Engineer: The target is an archaeal thioredoxin-like fold domain-containing protein.

Target sequence: MKIQLFTQRECAKCPPAKEIVNQLNTEHGIDMVEFDVETVDGMAEAAYYGILSTPSVVLVDGVGDEIISWRGVSPDKAKIVSLLRENQ

Starting nanobody, numbered sequentially: QVQLQESGGGLVQPGGSLRLSCAASGSISSFHRMGWYRQPPGKQREWVATIYSSGTILYADSVKGRFAISRDNAKNTVYLQMNDLKPEDTAVYYCNARWIGGSSWGQGTQVTVSS

Analyst: All structures and binding effects here are computed predictions, not measurements.

Engineer: The starting binder is our template. Its Tyr52 touches target Asp41 and hydrogen-bonds to Glu45, while its Arg98 contacts target Glu45, Tyr48 and Tyr49. What happens with Y52P and R98K?

Analyst: Predicted binding gets far weaker. No reliable pose emerges, so contacts can't explain it, though proline may distort CDR2.

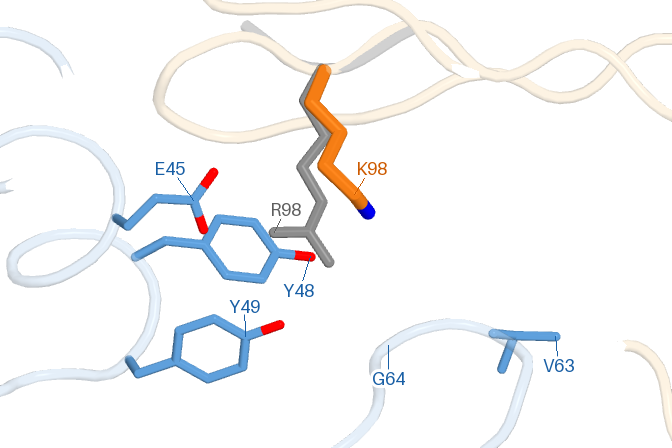
R98K overlaid on the earlier pose near target Glu45, Tyr48 and Tyr49, with the old side chain gray, the new orange and the target blue. In every panel, a dashed line is a polar contact in that particular model; the text goes by what most predictions agree on, which may be fewer bonds.

Engineer: Binder Gly101 has no stable contact. Does G101N improve binding when paired with Y52F, which removes the hydroxyl facing target Glu45?

Analyst: No, predicted binding stays about the same. Phe52 rests against target Phe35 and Asp41, and Asn101 grazes target Tyr48. The hydroxyl seems dispensable.

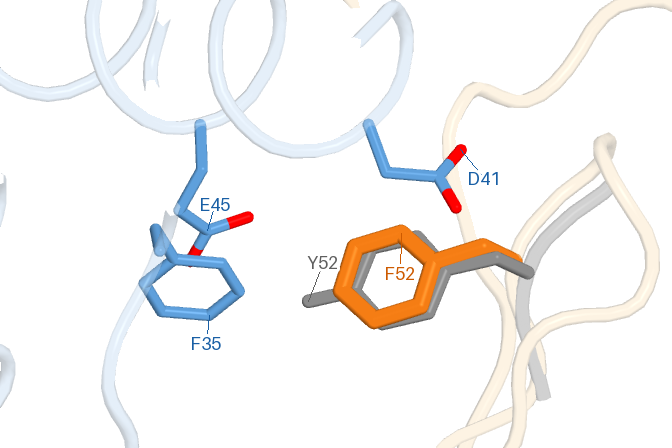
Y52F beside target Phe35, Asp41 and Glu45.

Engineer: Binder Tyr52 and Ser54 both contact target Asp41, the serine through a hydrogen bond. True or false: Y52R with S54K would boost affinity.

Analyst: False; predicted affinity drops sharply, and the mutant has no dependable pose. Positive charge apparently isn't enough for this acidic patch.

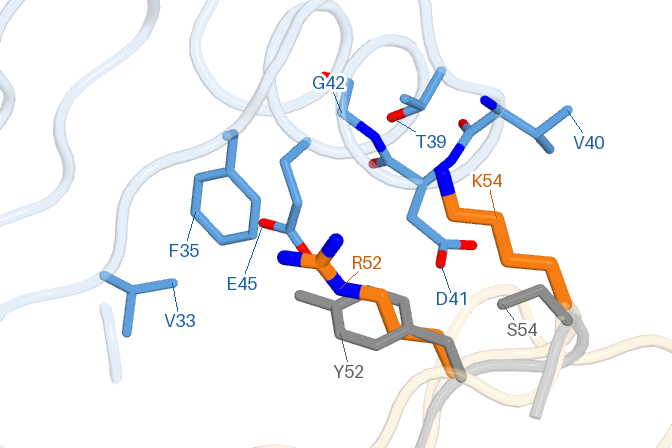
Y52R and S54K overlaid on the earlier pose near target Phe35, Asp41 and Glu45.

Engineer: Imagine only R98G, removing a salt bridge to target Glu45, packing against Tyr48 and a hydrogen bond to Tyr49. How would affinity compare?

Analyst: It's predicted to be comparable. Gly98 makes no lasting contact, but binder His32, Trp47 and Tyr52 pick up target Tyr48, Asp31 and Phe35 respectively, which may compensate.

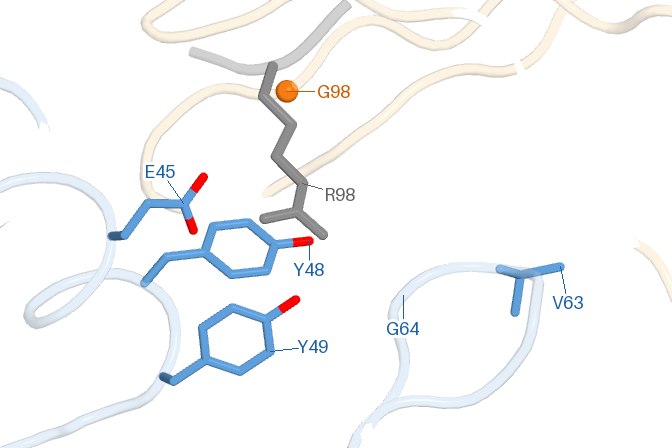
R98G near target Glu45, Tyr48 and Tyr49.

Engineer: Binder Leu58 lies against target Val33 and Phe35, while Ser103 in CDR3 has no regular partner. Suppose L58N and S103R were introduced?

Analyst: Predicted binding improves greatly, and this mutant becomes the template. Arg103 forms a salt bridge with target Asp65 and hydrogen-bonds to the Val63 backbone. Asn58 keeps only target Val33, while binder Tyr52 trades target Glu45 for Phe35. Anchoring the target loop plausibly helps, but neither substitution is tested alone.

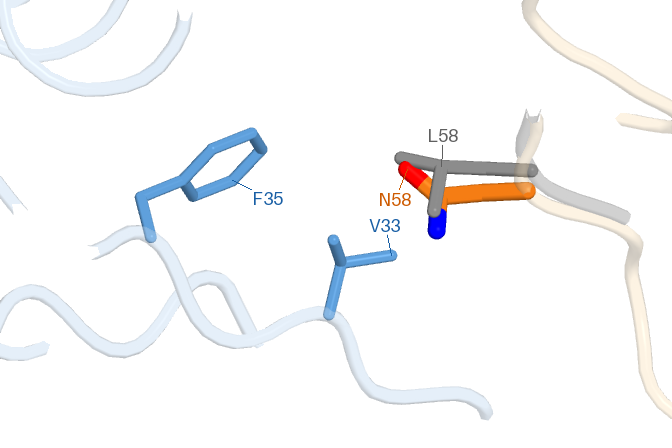
L58N beside target Val33 and Phe35.

Engineer: Binder Tyr52 now touches target Phe35 and Asp41, and Arg98 still pairs with target Glu45. Would Y52R with R98M bind better or worse?

Analyst: Far worse, by prediction. Arg52 keeps those neighbors and forms a salt bridge with target Glu45, while Met98 retains only target Tyr48. Relocating the charge pair seemingly can't cover what is lost.

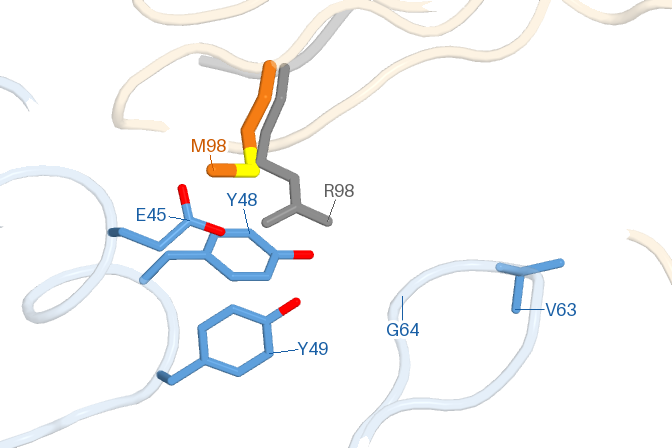
R98M near target Glu45, Tyr48 and Tyr49.

Engineer: What happens if we disturb those same contacts with Y52G and R98L?

Analyst: Modelled binding gets much weaker. Gly52 only brushes target Asp41, and Leu98 leans on target Tyr48. Binder Ser53 gains hydrogen bonds to target Asp41, but these probably can't replace the missing side chains.

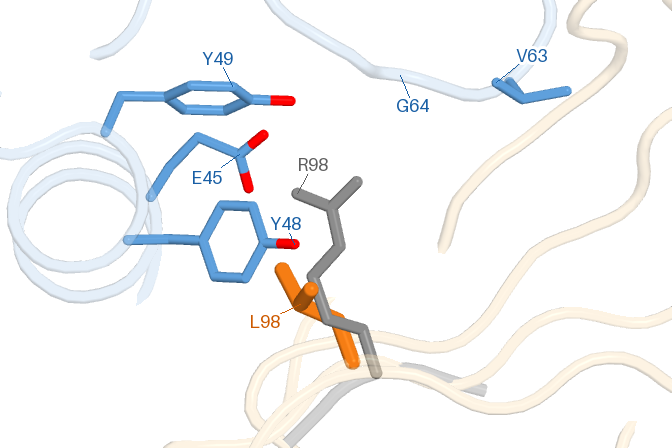
R98L near target Glu45, Tyr48 and Tyr49.

Engineer: In CDR1, His32 sits against Ala44 on a target helix. Does H32Y make the binder bind better?

Analyst: Yes, predicted binding goes up, and the template takes this substitution. Tyr32 covers target Ala44, Glu45 and Tyr48 and hydrogen-bonds to Glu45. Binder Tyr52 regains its hydrogen bond to that glutamate, and binder Ile100 meets target Ala44. The larger ring likely fits the helix surface more fully.

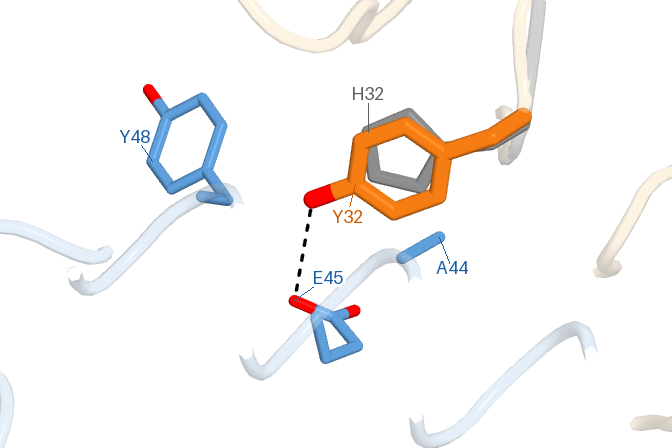
H32Y beside target Ala44, Glu45 and Tyr48.

Engineer: True or false: Y52R alone, replacing the ring against target Phe35, Asp41 and Glu45, would boost affinity.

Analyst: False; computed affinity falls steeply. Arg52 still touches target Phe35 and Asp41 and makes a salt bridge with Glu45. That suggests a flat, rigid ring matters more here than complementary charge.

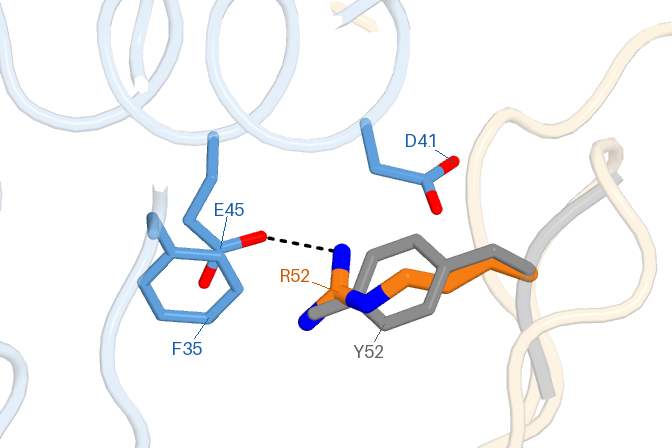
Y52R beside target Phe35, Asp41 and Glu45.

Engineer: Binder Tyr32 spans target Ala44, Glu45 and Tyr48, and binder Trp99 skims that last residue. How would a version with Y32R and W99H compare?

Analyst: Its predicted affinity is much lower. Neither new residue holds a contact, and binder Tyr52 and Ile100 lose packing against target Glu45 and Ala44 respectively. The fit along the helix seems to loosen, through either substitution or both.

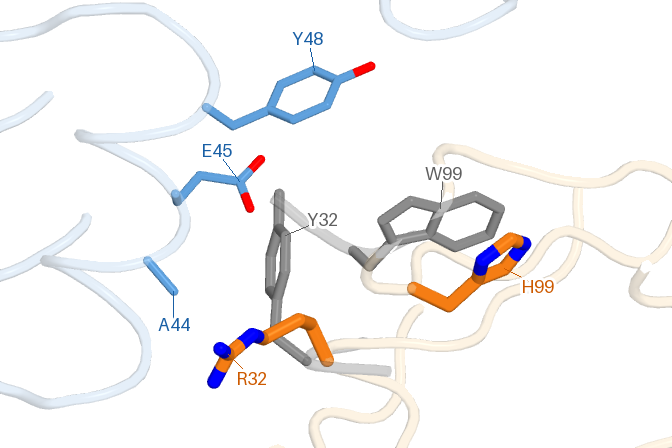
Y32R and W99H near target Ala44, Glu45 and Tyr48.

Engineer: Binder Thr56 hydrogen-bonds to target Asp41. Suppose T56N were introduced?

Analyst: Little change is predicted. Asn56 bonds to the same aspartate, so one small polar side chain appears to stand in for another. The template keeps threonine.

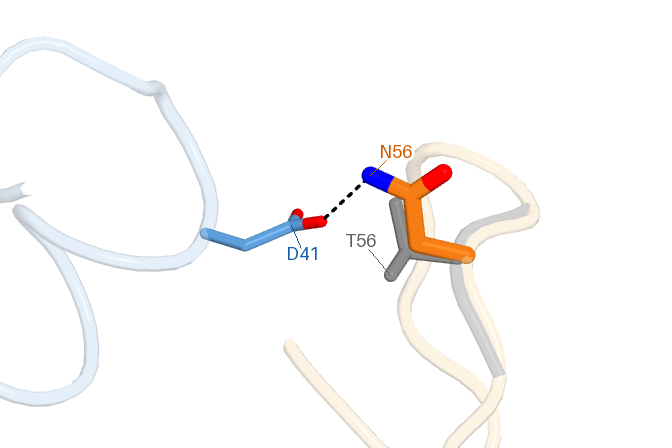
T56N beside target Asp41.

Engineer: Would R98T, replacing the arginine that reaches target Glu45, Tyr48 and Tyr49, bind better or worse?

Analyst: Neither; predicted binding is about the same, and the template stands. Thr98 touches only target Tyr48, while binder Arg33 adds packing against target Glu45. As with glycine, the salt bridge from position 98 looks expendable.

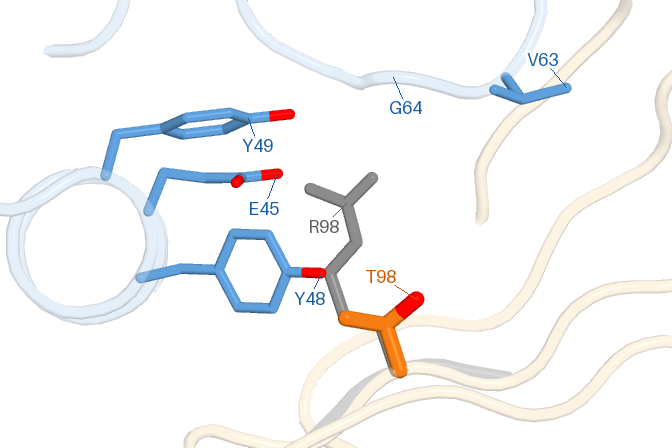
R98T near target Glu45, Tyr48 and Tyr49.

Engineer: Binder Gly102 grazes target Tyr48, and Tyr52 lies against target Phe35, Asp41 and Glu45. What happens with Y52E and G102H?

Analyst: Predicted binding gets far weaker, with no trustworthy pose to interpret. Glutamate removes the ring and could repel the target's two acids, though the histidine may also contribute.

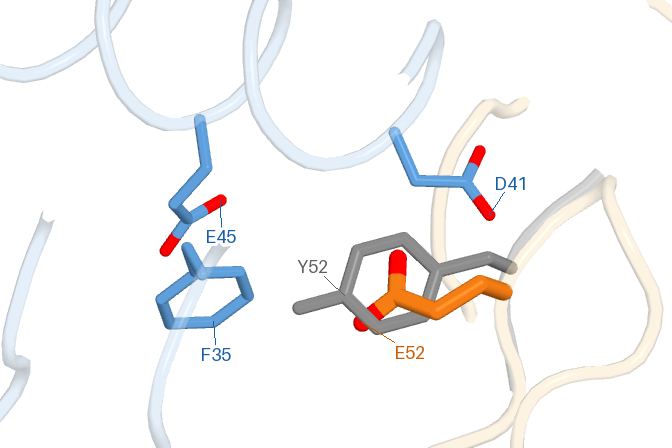
Y52E near target Phe35, Asp41 and Glu45.

Engineer: Does Y52T, offering those same three target residues a hydroxyl without the ring, improve binding?

Analyst: No, it's predicted to bind much worse. Thr52 touches and hydrogen-bonds to target Asp41 only, and binder Tyr37 loses target Val63. Threonine is probably too short to span the site.

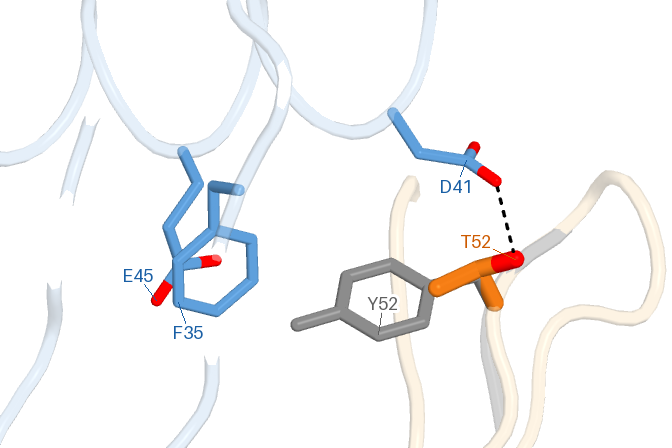
Y52T near target Phe35, Asp41 and Glu45.

Engineer: True or false: Y52L, putting a branched hydrophobic side chain where the ring meets that trio, would boost affinity.

Analyst: False; expected affinity drops heavily. Leu52 reaches only target Asp41, and binder Tyr32 loses target Tyr48. Hydrophobicity without aromatic shape seems insufficient.

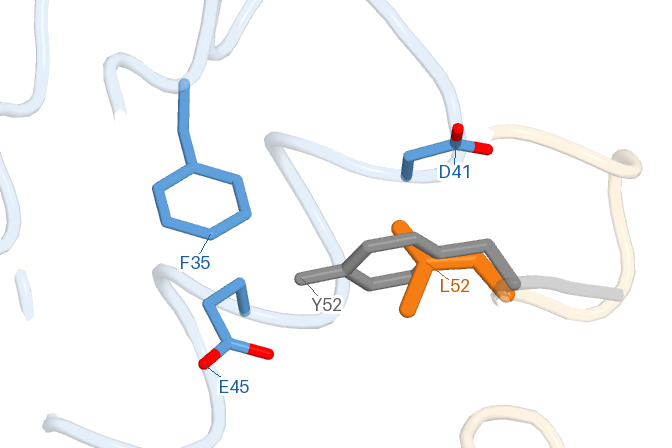
Y52L near target Phe35, Asp41 and Glu45.

Engineer: Binder Trp99 makes only glancing contact with target Tyr48. How would a mutant differing just by W99Y compare?

Analyst: Its predicted affinity is lower. Tyr99 has no persistent contact, and binder Tyr32 and Ile100 lose target Tyr48 and Ala44 respectively. Tryptophan may work indirectly, bracing its neighbors against the helix.

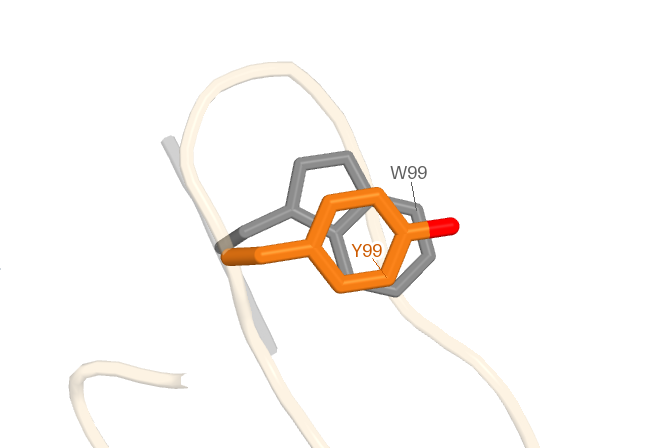
W99Y, with no target residue close enough to draw.

Engineer: Suppose Y52R and R98L were introduced, replacing two binder residues that both engage target Glu45?

Analyst: Binding is expected to weaken greatly. There's no convincing pose to inspect, but the loss agrees with that from Y52R alone.

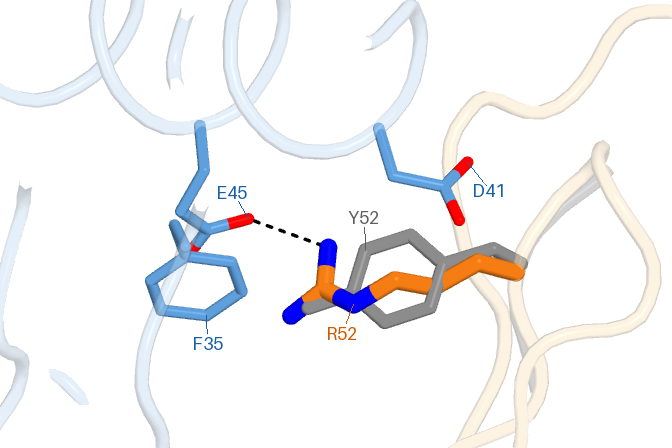
Y52R near target Phe35, Asp41 and Glu45.

Engineer: Binder Phe31 has no consistent contact, and Thr56 hydrogen-bonds to target Asp41. Would F31L with T56R bind better or worse?

Analyst: Better, by prediction, so both enter the template. Leu31 also lacks a partner, while Arg56 lies along target Phe35 and Asp41 and hydrogen-bonds to the Glu34 backbone. Its longer reach to that strand may help, though the two substitutions aren't separated.

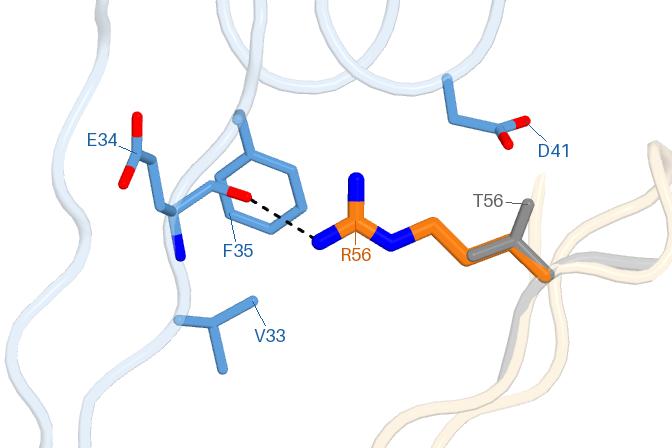
T56R beside target Val33, Glu34, Phe35 and Asp41.

Engineer: Binder Arg98 still contacts target Glu45, Tyr48 and Tyr49, and Trp99 brushes target Tyr48. What happens with R98F and W99V?

Analyst: Computed binding gets much weaker. Phe98 rests on target Tyr48, which Val99 only skims. Binder Tyr52 loses target Glu45, and binder Arg56 loses target Asp41. Changing CDR3 may unsettle CDR2's fit, consistent with a bracing role for tryptophan, though phenylalanine could share the blame.

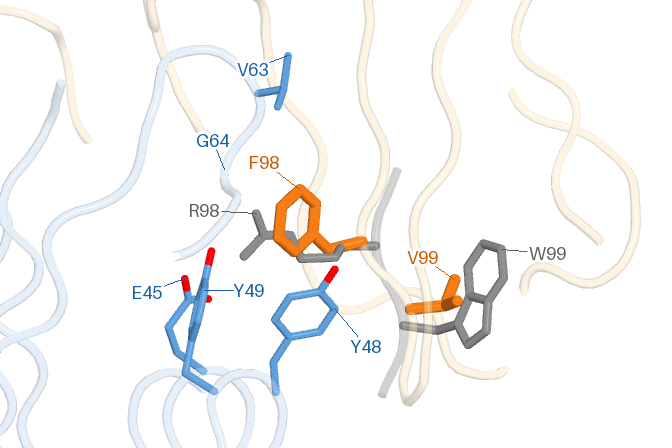
R98F and W99V near target Glu45, Tyr48 and Tyr49.

Engineer: Which design comes out best overall?

Analyst: The one carrying F31L, H32Y, T56R, L58N and S103R. It's predicted to bind far better than the start, with a confidently modelled interface.

Final sequence: QVQLQESGGGLVQPGGSLRLSCAASGSISSLYRMGWYRQPPGKQREWVATIYSSGRINYADSVKGRFAISRDNAKNTVYLQMNDLKPEDTAVYYCNARWIGGRSWGQGTQVTVSS

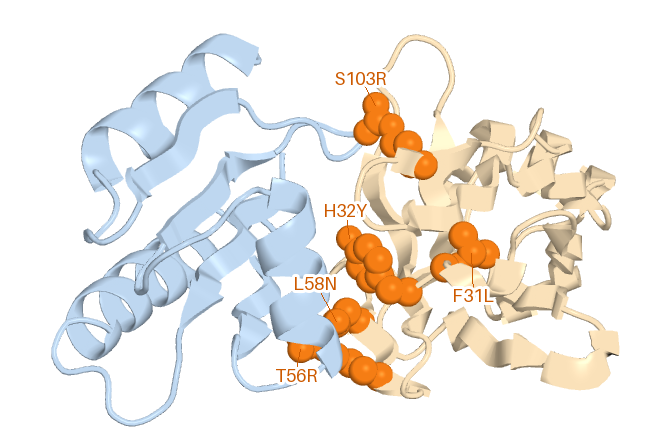
The final complex, with the target pale blue, the binder pale orange and side chains changed from the start as orange spheres.

Engineer: What does this target want from a binder?

Analyst: The predictions favor aromatic rings against the target helix: tyrosine at binder position 32, and tyrosine or possibly phenylalanine at 52. They also favor Arg56 reaching the target's Glu34 backbone and Arg103 pairing with target Asp65, each seen only with its companion substitution.

Around these, binder Arg33 pairs with target Glu45 and binder Ser54 bonds to target Asp41. Framework Tyr37, Arg45 and Trp105 meet target Val63, and framework Trp47 covers target Val33, although none of these is tested alone.

Binder position 98 tolerates glycine or threonine despite arginine's many contacts, whereas Trp99 is worth keeping though it hardly meets the target. Above all, the predictions favor avoiding nonaromatic residues at 52, even one that offers a salt bridge.